The target is 6-pyruvoyl tetrahydropterin synthase from Thermoproteota.

Target sequence: MVFRVKACTMFSAAHRIEGHPRCGRVHGHNYRVCIVLREDRPMGIDLDELEKWLRENVYSKFDHRYLNSVLAEGGGELPVVTSEDLAVLVARGLEERFPGRVELVEVCETEDLCASYQP

Starting minibinder: REFRDADDLRDYLVEEVRRRGITTAAAALKFMDEVLEENGIDNLELTSDEFFSIVAALGEAAALN

Predicted starting complex, target first:
């Protein structure tokens, strides 16, 4: 029997989608990120630990930031940052902390527009 | 440096974008990220609307250079 635990955080950030015909306009969103972990038993993963992880690794890194720059390694800029890209990035960091436990990461750029990733 | 409010931060960033000759929104926002990281502006408590307004102002300032 497998249990699942879920925690969410929200942040505000800007991103740009390069390749727009007339301009690469910057967009701001109130993002919601939810993570779902699987566990073998009740209380296997402390929910306060999940909240702390989200605060330190998602909220603190991305809130009030320009994601195309923040997410680029080597000081450059990514040409496109989508909710799918964020979901994959968050899942990668989460797997390092909770190996073998990551079930789903969902990133919403609005209440209605979400992308999810199952590693 | 310490910023008193969102307007003070916005005015500083816009003036620096113009002074440095930054011509793209991407470069202006990268500069904003550097300023925010270096100056630790936790005491401003920017609202989402204030942040989005600053982002828009920087994009426009770069476009006018």

Every structure and effect described here comes from a computer prediction of the interface, not from measurement.

What does N43->R, in a loop of the binder, do?

Computed binding goes up sharply. N43 has no steady contact with the target, whereas the arginine lies against target H64 and R65 and hydrogen-bonds to the H64 backbone, despite the like charge on R65. The pose also shifts: binder A25 and A26 reach target Y66 and E77, while binder L29 and D33 give up some contacts. The gain may therefore reflect the new fit as well as the arginine itself. This mutant becomes the baseline.

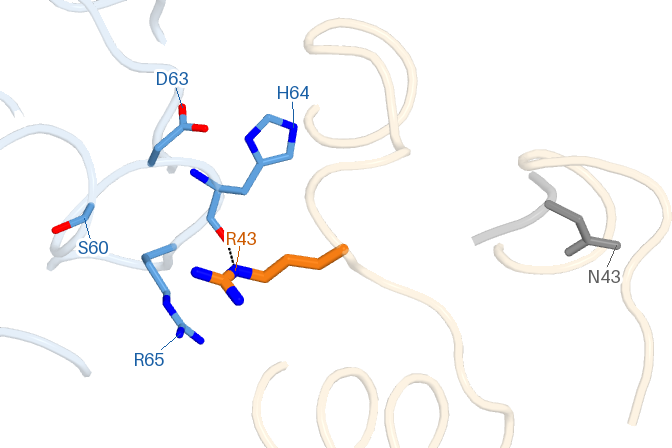
N43->R near target H64 and R65, with the old binder laid onto the new pose, the old side chain gray, the new one orange and target residues blue. The close-ups each come from a single predicted structure, whose polar contacts are dashed; a bond that most other predictions lack is treated as absent in the text.

How does V55->E, in the binder's third helix, fare?

This mutant is expected to be a far weaker binder than the baseline. The valine rests on target A14 and V26, and with glutamate the binder cannot be placed reliably. A charged group is probably costly against these two nonpolar side chains.

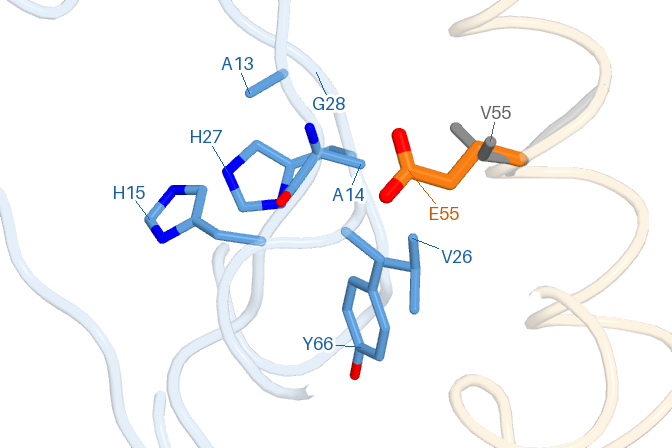
V55->E laid onto the earlier design's pose, near target A14, V26 and Y66.

What happens with A26->K in the second helix?

Computed binding goes down, so alanine stays. The lysine keeps alanine's contact and backbone hydrogen bond with target E77, and adds hydrogen bonds to the backbone of target G75 and G76. The contacts do not explain the decline, a reminder that extra bonds need not improve a design.

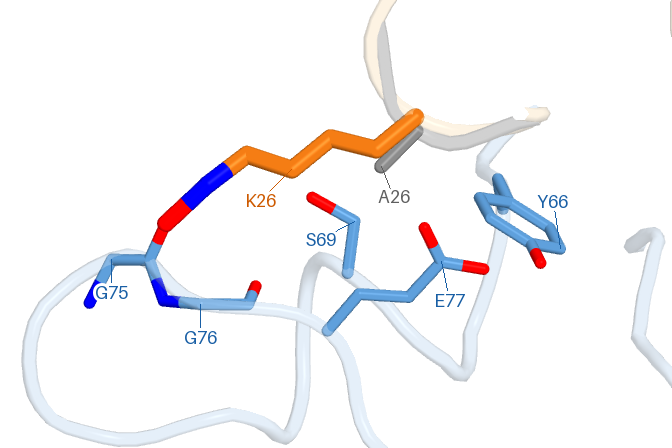
A26->K beside target G75, G76 and E77.

What follows from F52->N in the third helix?

Computed binding drops steeply. The phenylalanine ring spans target S12, G28, H29 and N30, while asparagine only touches G28 and hydrogen-bonds to N30. Neither that bond nor a new contact between binder F51 and target S12 seems to replace the ring's broad coverage of these strands.

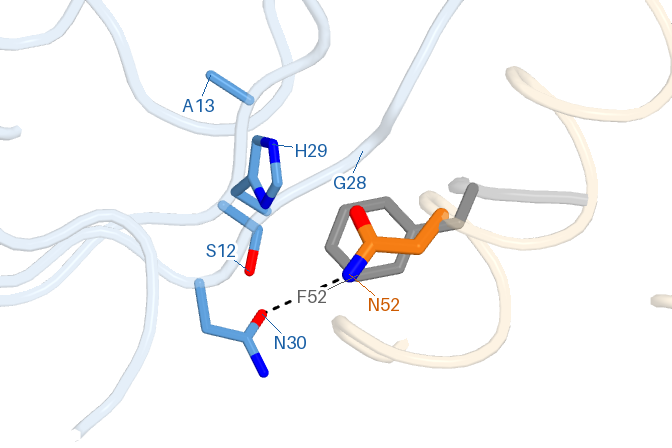
F52->N with target S12, G28, H29 and N30.

And the neighboring swap, F51->W?

Computed binding stays about level, and the baseline keeps F51. Tryptophan meets the same target residues, A13, A14, H64 and R65, which suggests room for a larger aromatic ring. Nearby, binder L46 loses its backbone hydrogen bond to target H64, and binder V55 loses touch with target A14.

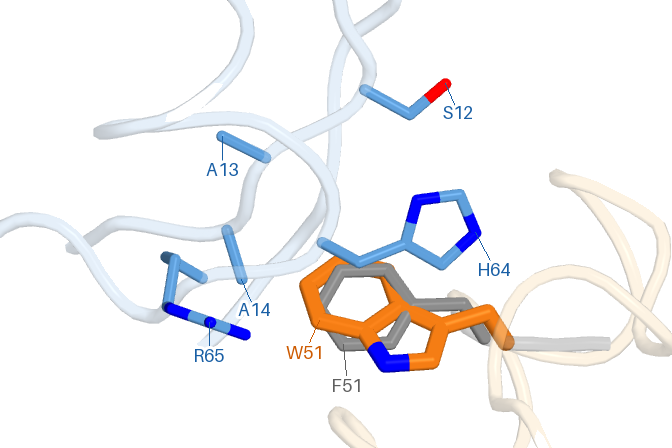
F51->W among target A13, A14, H64 and R65.

How does the loop swap R43->Y compare with the baseline?

It is expected to give a much weaker binder. Tyrosine still touches target H64 but lacks arginine's hydrogen bond to that backbone and its contact with target R65. Binder L44 also parts from H64, and binder E60 loses its salt bridge to target R25. The rigid ring may suit this loop poorly, unsettling contacts beyond its own.

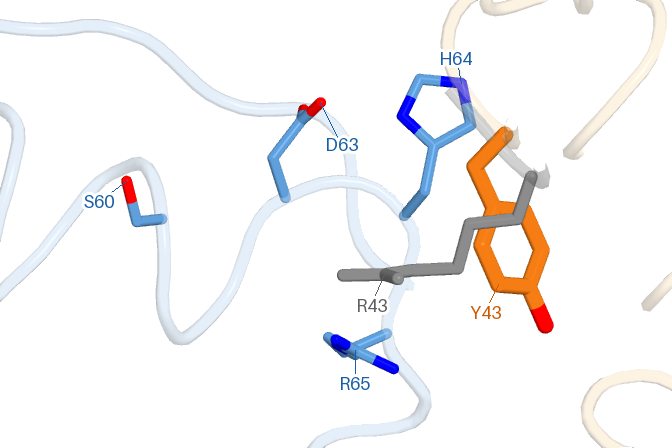
R43->Y near target D63, H64 and R65.

What about L44->R, one step along the loop?

Computed binding goes up, and the swap joins N43->R in the baseline. Leucine simply leans on target D63 and H64. Arginine keeps those contacts, reaches target Y59, hydrogen-bonds to the backbone of target S60 and forms a salt bridge with D63. A positive charge beside that aspartate is a likely source of the gain.

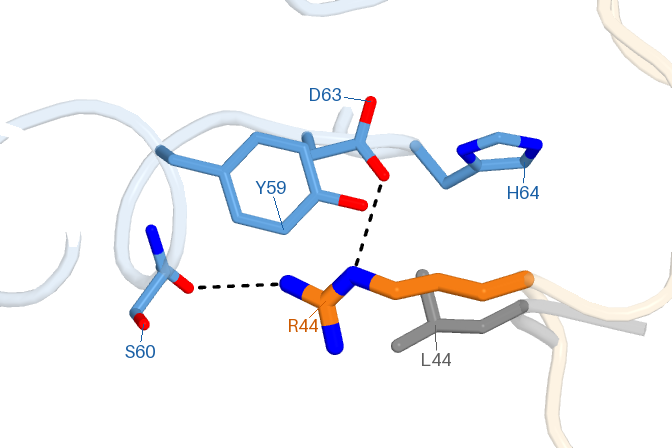
L44->R with target Y59, S60, D63 and H64.

What is the effect of F52->T in the third helix?

A far weaker binder is expected. Of the target residues under the phenylalanine, threonine retains only G28, although binder F51 picks up target S12. As with asparagine, a small polar side chain appears unable to cover this surface.

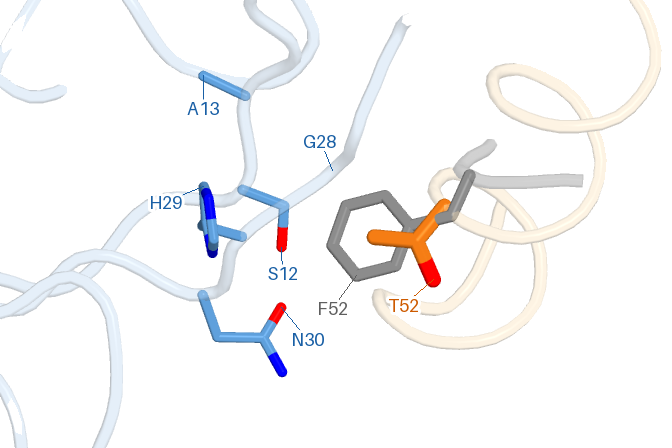
F52->T beside target S12, G28, H29 and N30.

How does F51->Q, in the same helix, turn out?

Computed binding falls a long way. The ring that sits against target A13, A14, H64 and R65 is gone, and the prediction settles on no trustworthy arrangement of the complex. Since tryptophan is tolerated here, the likely problem is the loss of a large, mostly nonpolar surface.

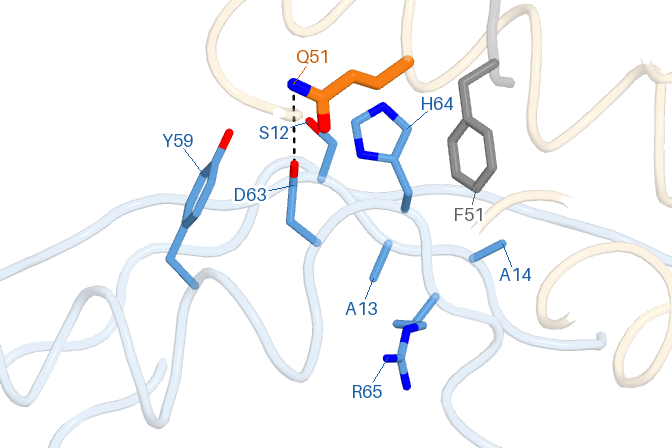
F51->Q near target A13, A14, H64 and R65.

What does R43->Q do in the loop?

Computed binding is essentially unchanged, and R43 stays. Glutamine only grazes target H64 and R65, without arginine's hydrogen bond to the H64 backbone. That bond and the positive charge thus seem dispensable, at least now that the binder also carries R44.

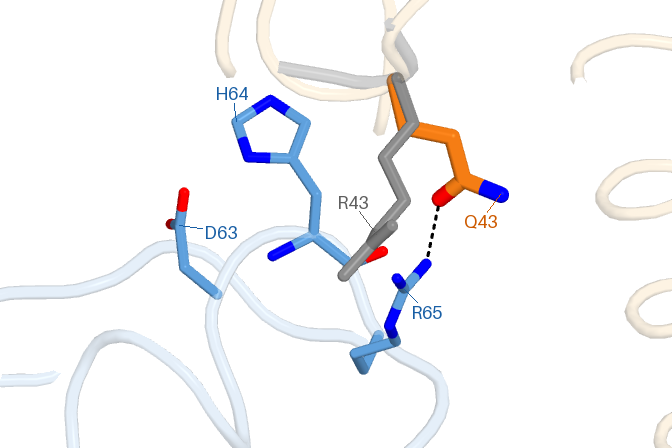
R43->Q alongside target D63, H64 and R65.

Where does V55->L, in the third helix, lead?

The mutant is expected to be a much weaker binder. Leucine touches target A14 and V26 just as valine does, but binder R43 loses its hydrogen bond to target H64, and binder E60 its salt bridge to target R25. The longer side chain may nudge the helix out of position, so being hydrophobic is apparently not enough.

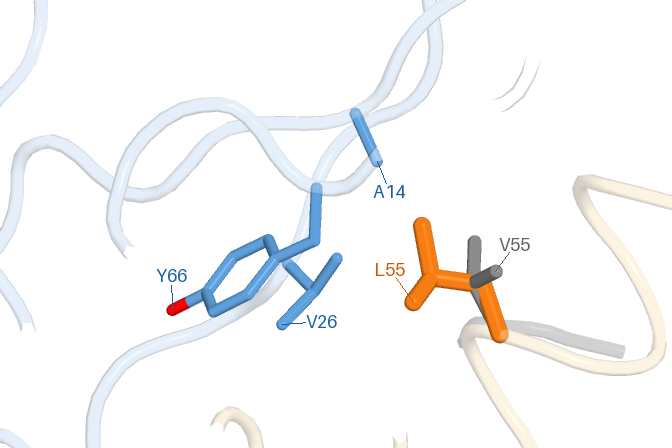
V55->L with target A14, V26 and Y66.

And L29->V, in the second helix?

This mutant is expected to be a stronger binder, and V29 enters the baseline alongside R43 and R44. Leucine and valine both rest against target Y66, so the contacts offer no clear reason. The more compact valine may simply fit the ring better.

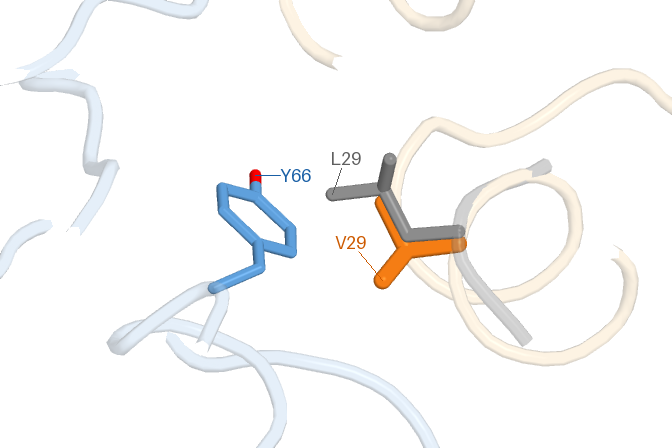
L29->V next to target Y66.

What comes of the loop swap R44->K?

Computed binding holds about steady, and the baseline retains arginine. Lysine preserves the salt bridge with target D63 and the contact with target H64, but not the hydrogen bond to the backbone of target S60. This suggests that the charge pair matters more than that bond.

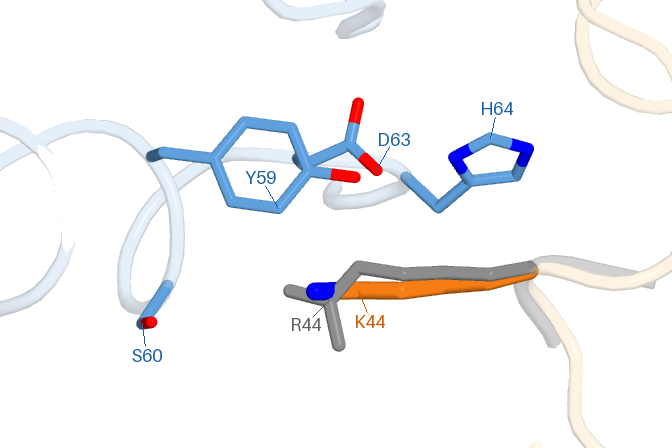
R44->K near target S60, D63 and H64.

How does the adjacent R43->M fare?

There is little change in computed binding, so R43 again remains. Methionine touches target H64, giving up the hydrogen bond to its backbone and the contact with target R65. Arginine, glutamine and methionine are all longer than asparagine and more flexible than tyrosine, which may be what counts. However, asparagine and tyrosine were assessed only with leucine at binder position 44.

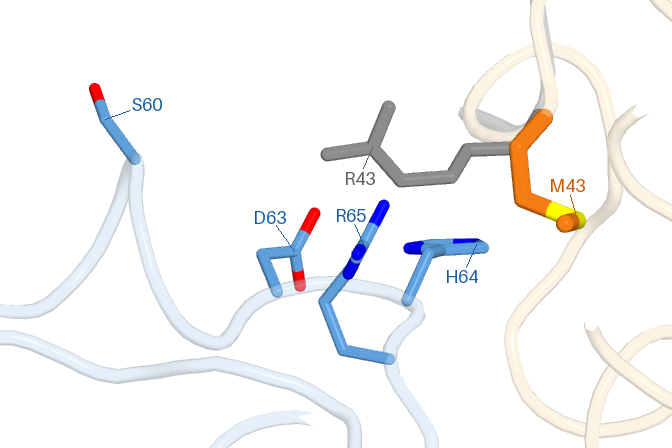
R43->M beside target D63, H64 and R65.

What happens with V29->N in the second helix?

Computed binding goes down. Asparagine is close to valine in size and still meets target Y66, so the difference probably lies in chemistry: a polar amide is a poorer partner for the ring than valine's methyl groups.

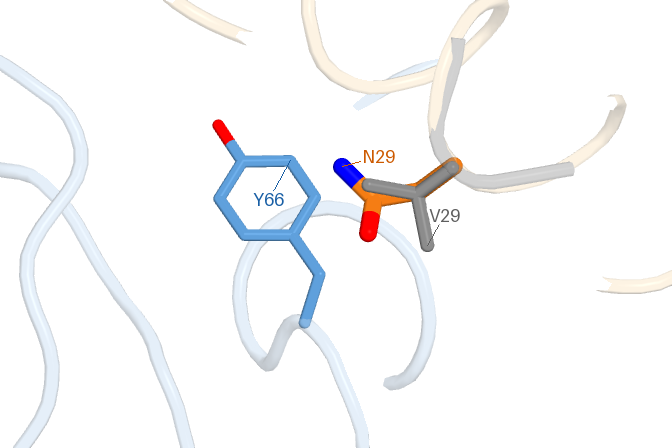
V29->N next to target Y66.

What does F52->Y do in the third helix?

A weaker binder is expected, though the loss is smaller than with asparagine or threonine. Tyrosine still covers target S12, G28 and H29, and forms hydrogen bonds with S12, N30 and the backbone of H29 and N30. Meanwhile binder S48 loses its own bond to N30. The added hydroxyl may compete with S48 or be costly to bury.

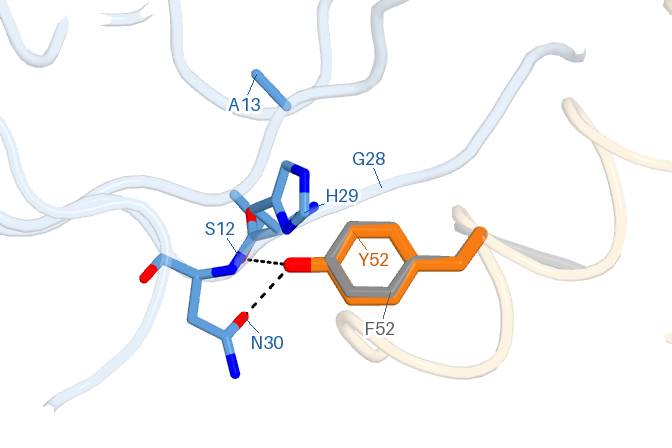
F52->Y among target S12, G28, H29 and N30.

How does F51->N, in the same helix, compare?

Computed binding goes down sharply. In this baseline the phenylalanine contacts target A13, H64 and R65, whereas asparagine reaches only H64. Binder F52 trades target N30 for A13, and binder V55 loses target A14, suggesting that the ring at 51 also helps position its neighbors.

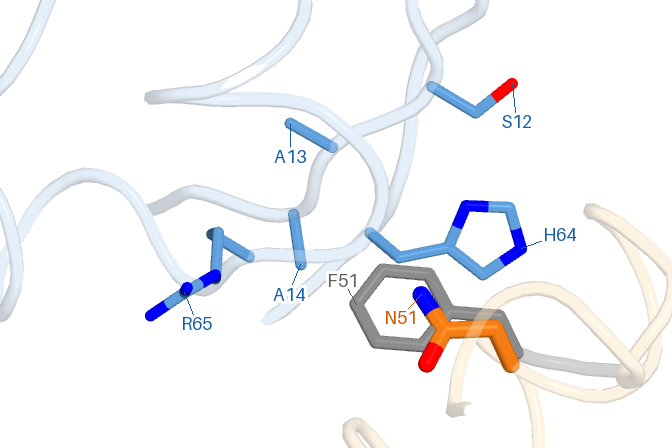
F51->N with target A13, A14, H64 and R65.

Which design comes out best overall?

It is N43->R + L44->R + L29->V, which is expected to be a far stronger binder than the starting design and has a confidently predicted interface.

Final sequence: REFRDADDLRDYLVEEVRRRGITTAAAAVKFMDEVLEENGIDRRELTSDEFFSIVAALGEAAALN

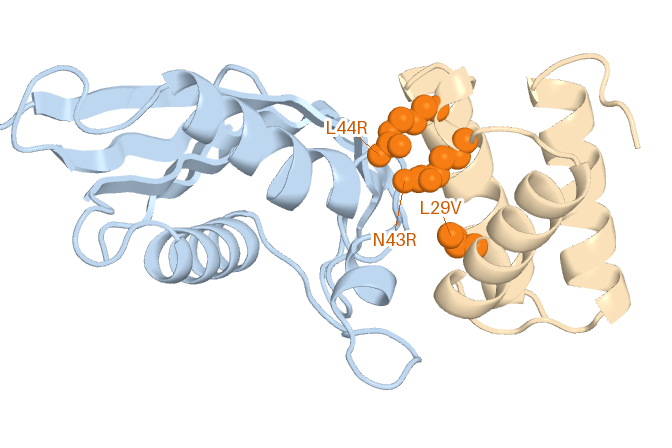
The whole final complex, with the target pale blue, the binder pale orange and the side chains that differ from the start as orange spheres.

What does this target want from a binder?

The predictions favor a closely fitted nonpolar face on the binder's third helix. That means phenylalanine or tryptophan at 51 against target A13, H64 and R65, phenylalanine at 52 across target S12 and G28 to N30, and valine at 55 against target A14 and V26. On the second helix, they favor valine at 29 beside target Y66, and alanine over lysine at 26.

In the binder's loop, they favor arginine or lysine at 44 to pair with target D63, and a long, flexible side chain at 43 beside target H64: arginine or, with R44 present, glutamine or methionine. Around these positions, the modelled interface includes salt bridges from binder D33 and E60 to target R65 and R25, and hydrogen bonds from binder S48 and the L46 backbone, though no swap tests them directly.

The predictions argue against smaller polar residues at binder positions 51 and 52, an added hydroxyl at 52, negative charge or extra bulk at 55, asparagine at 29 and tyrosine at 43.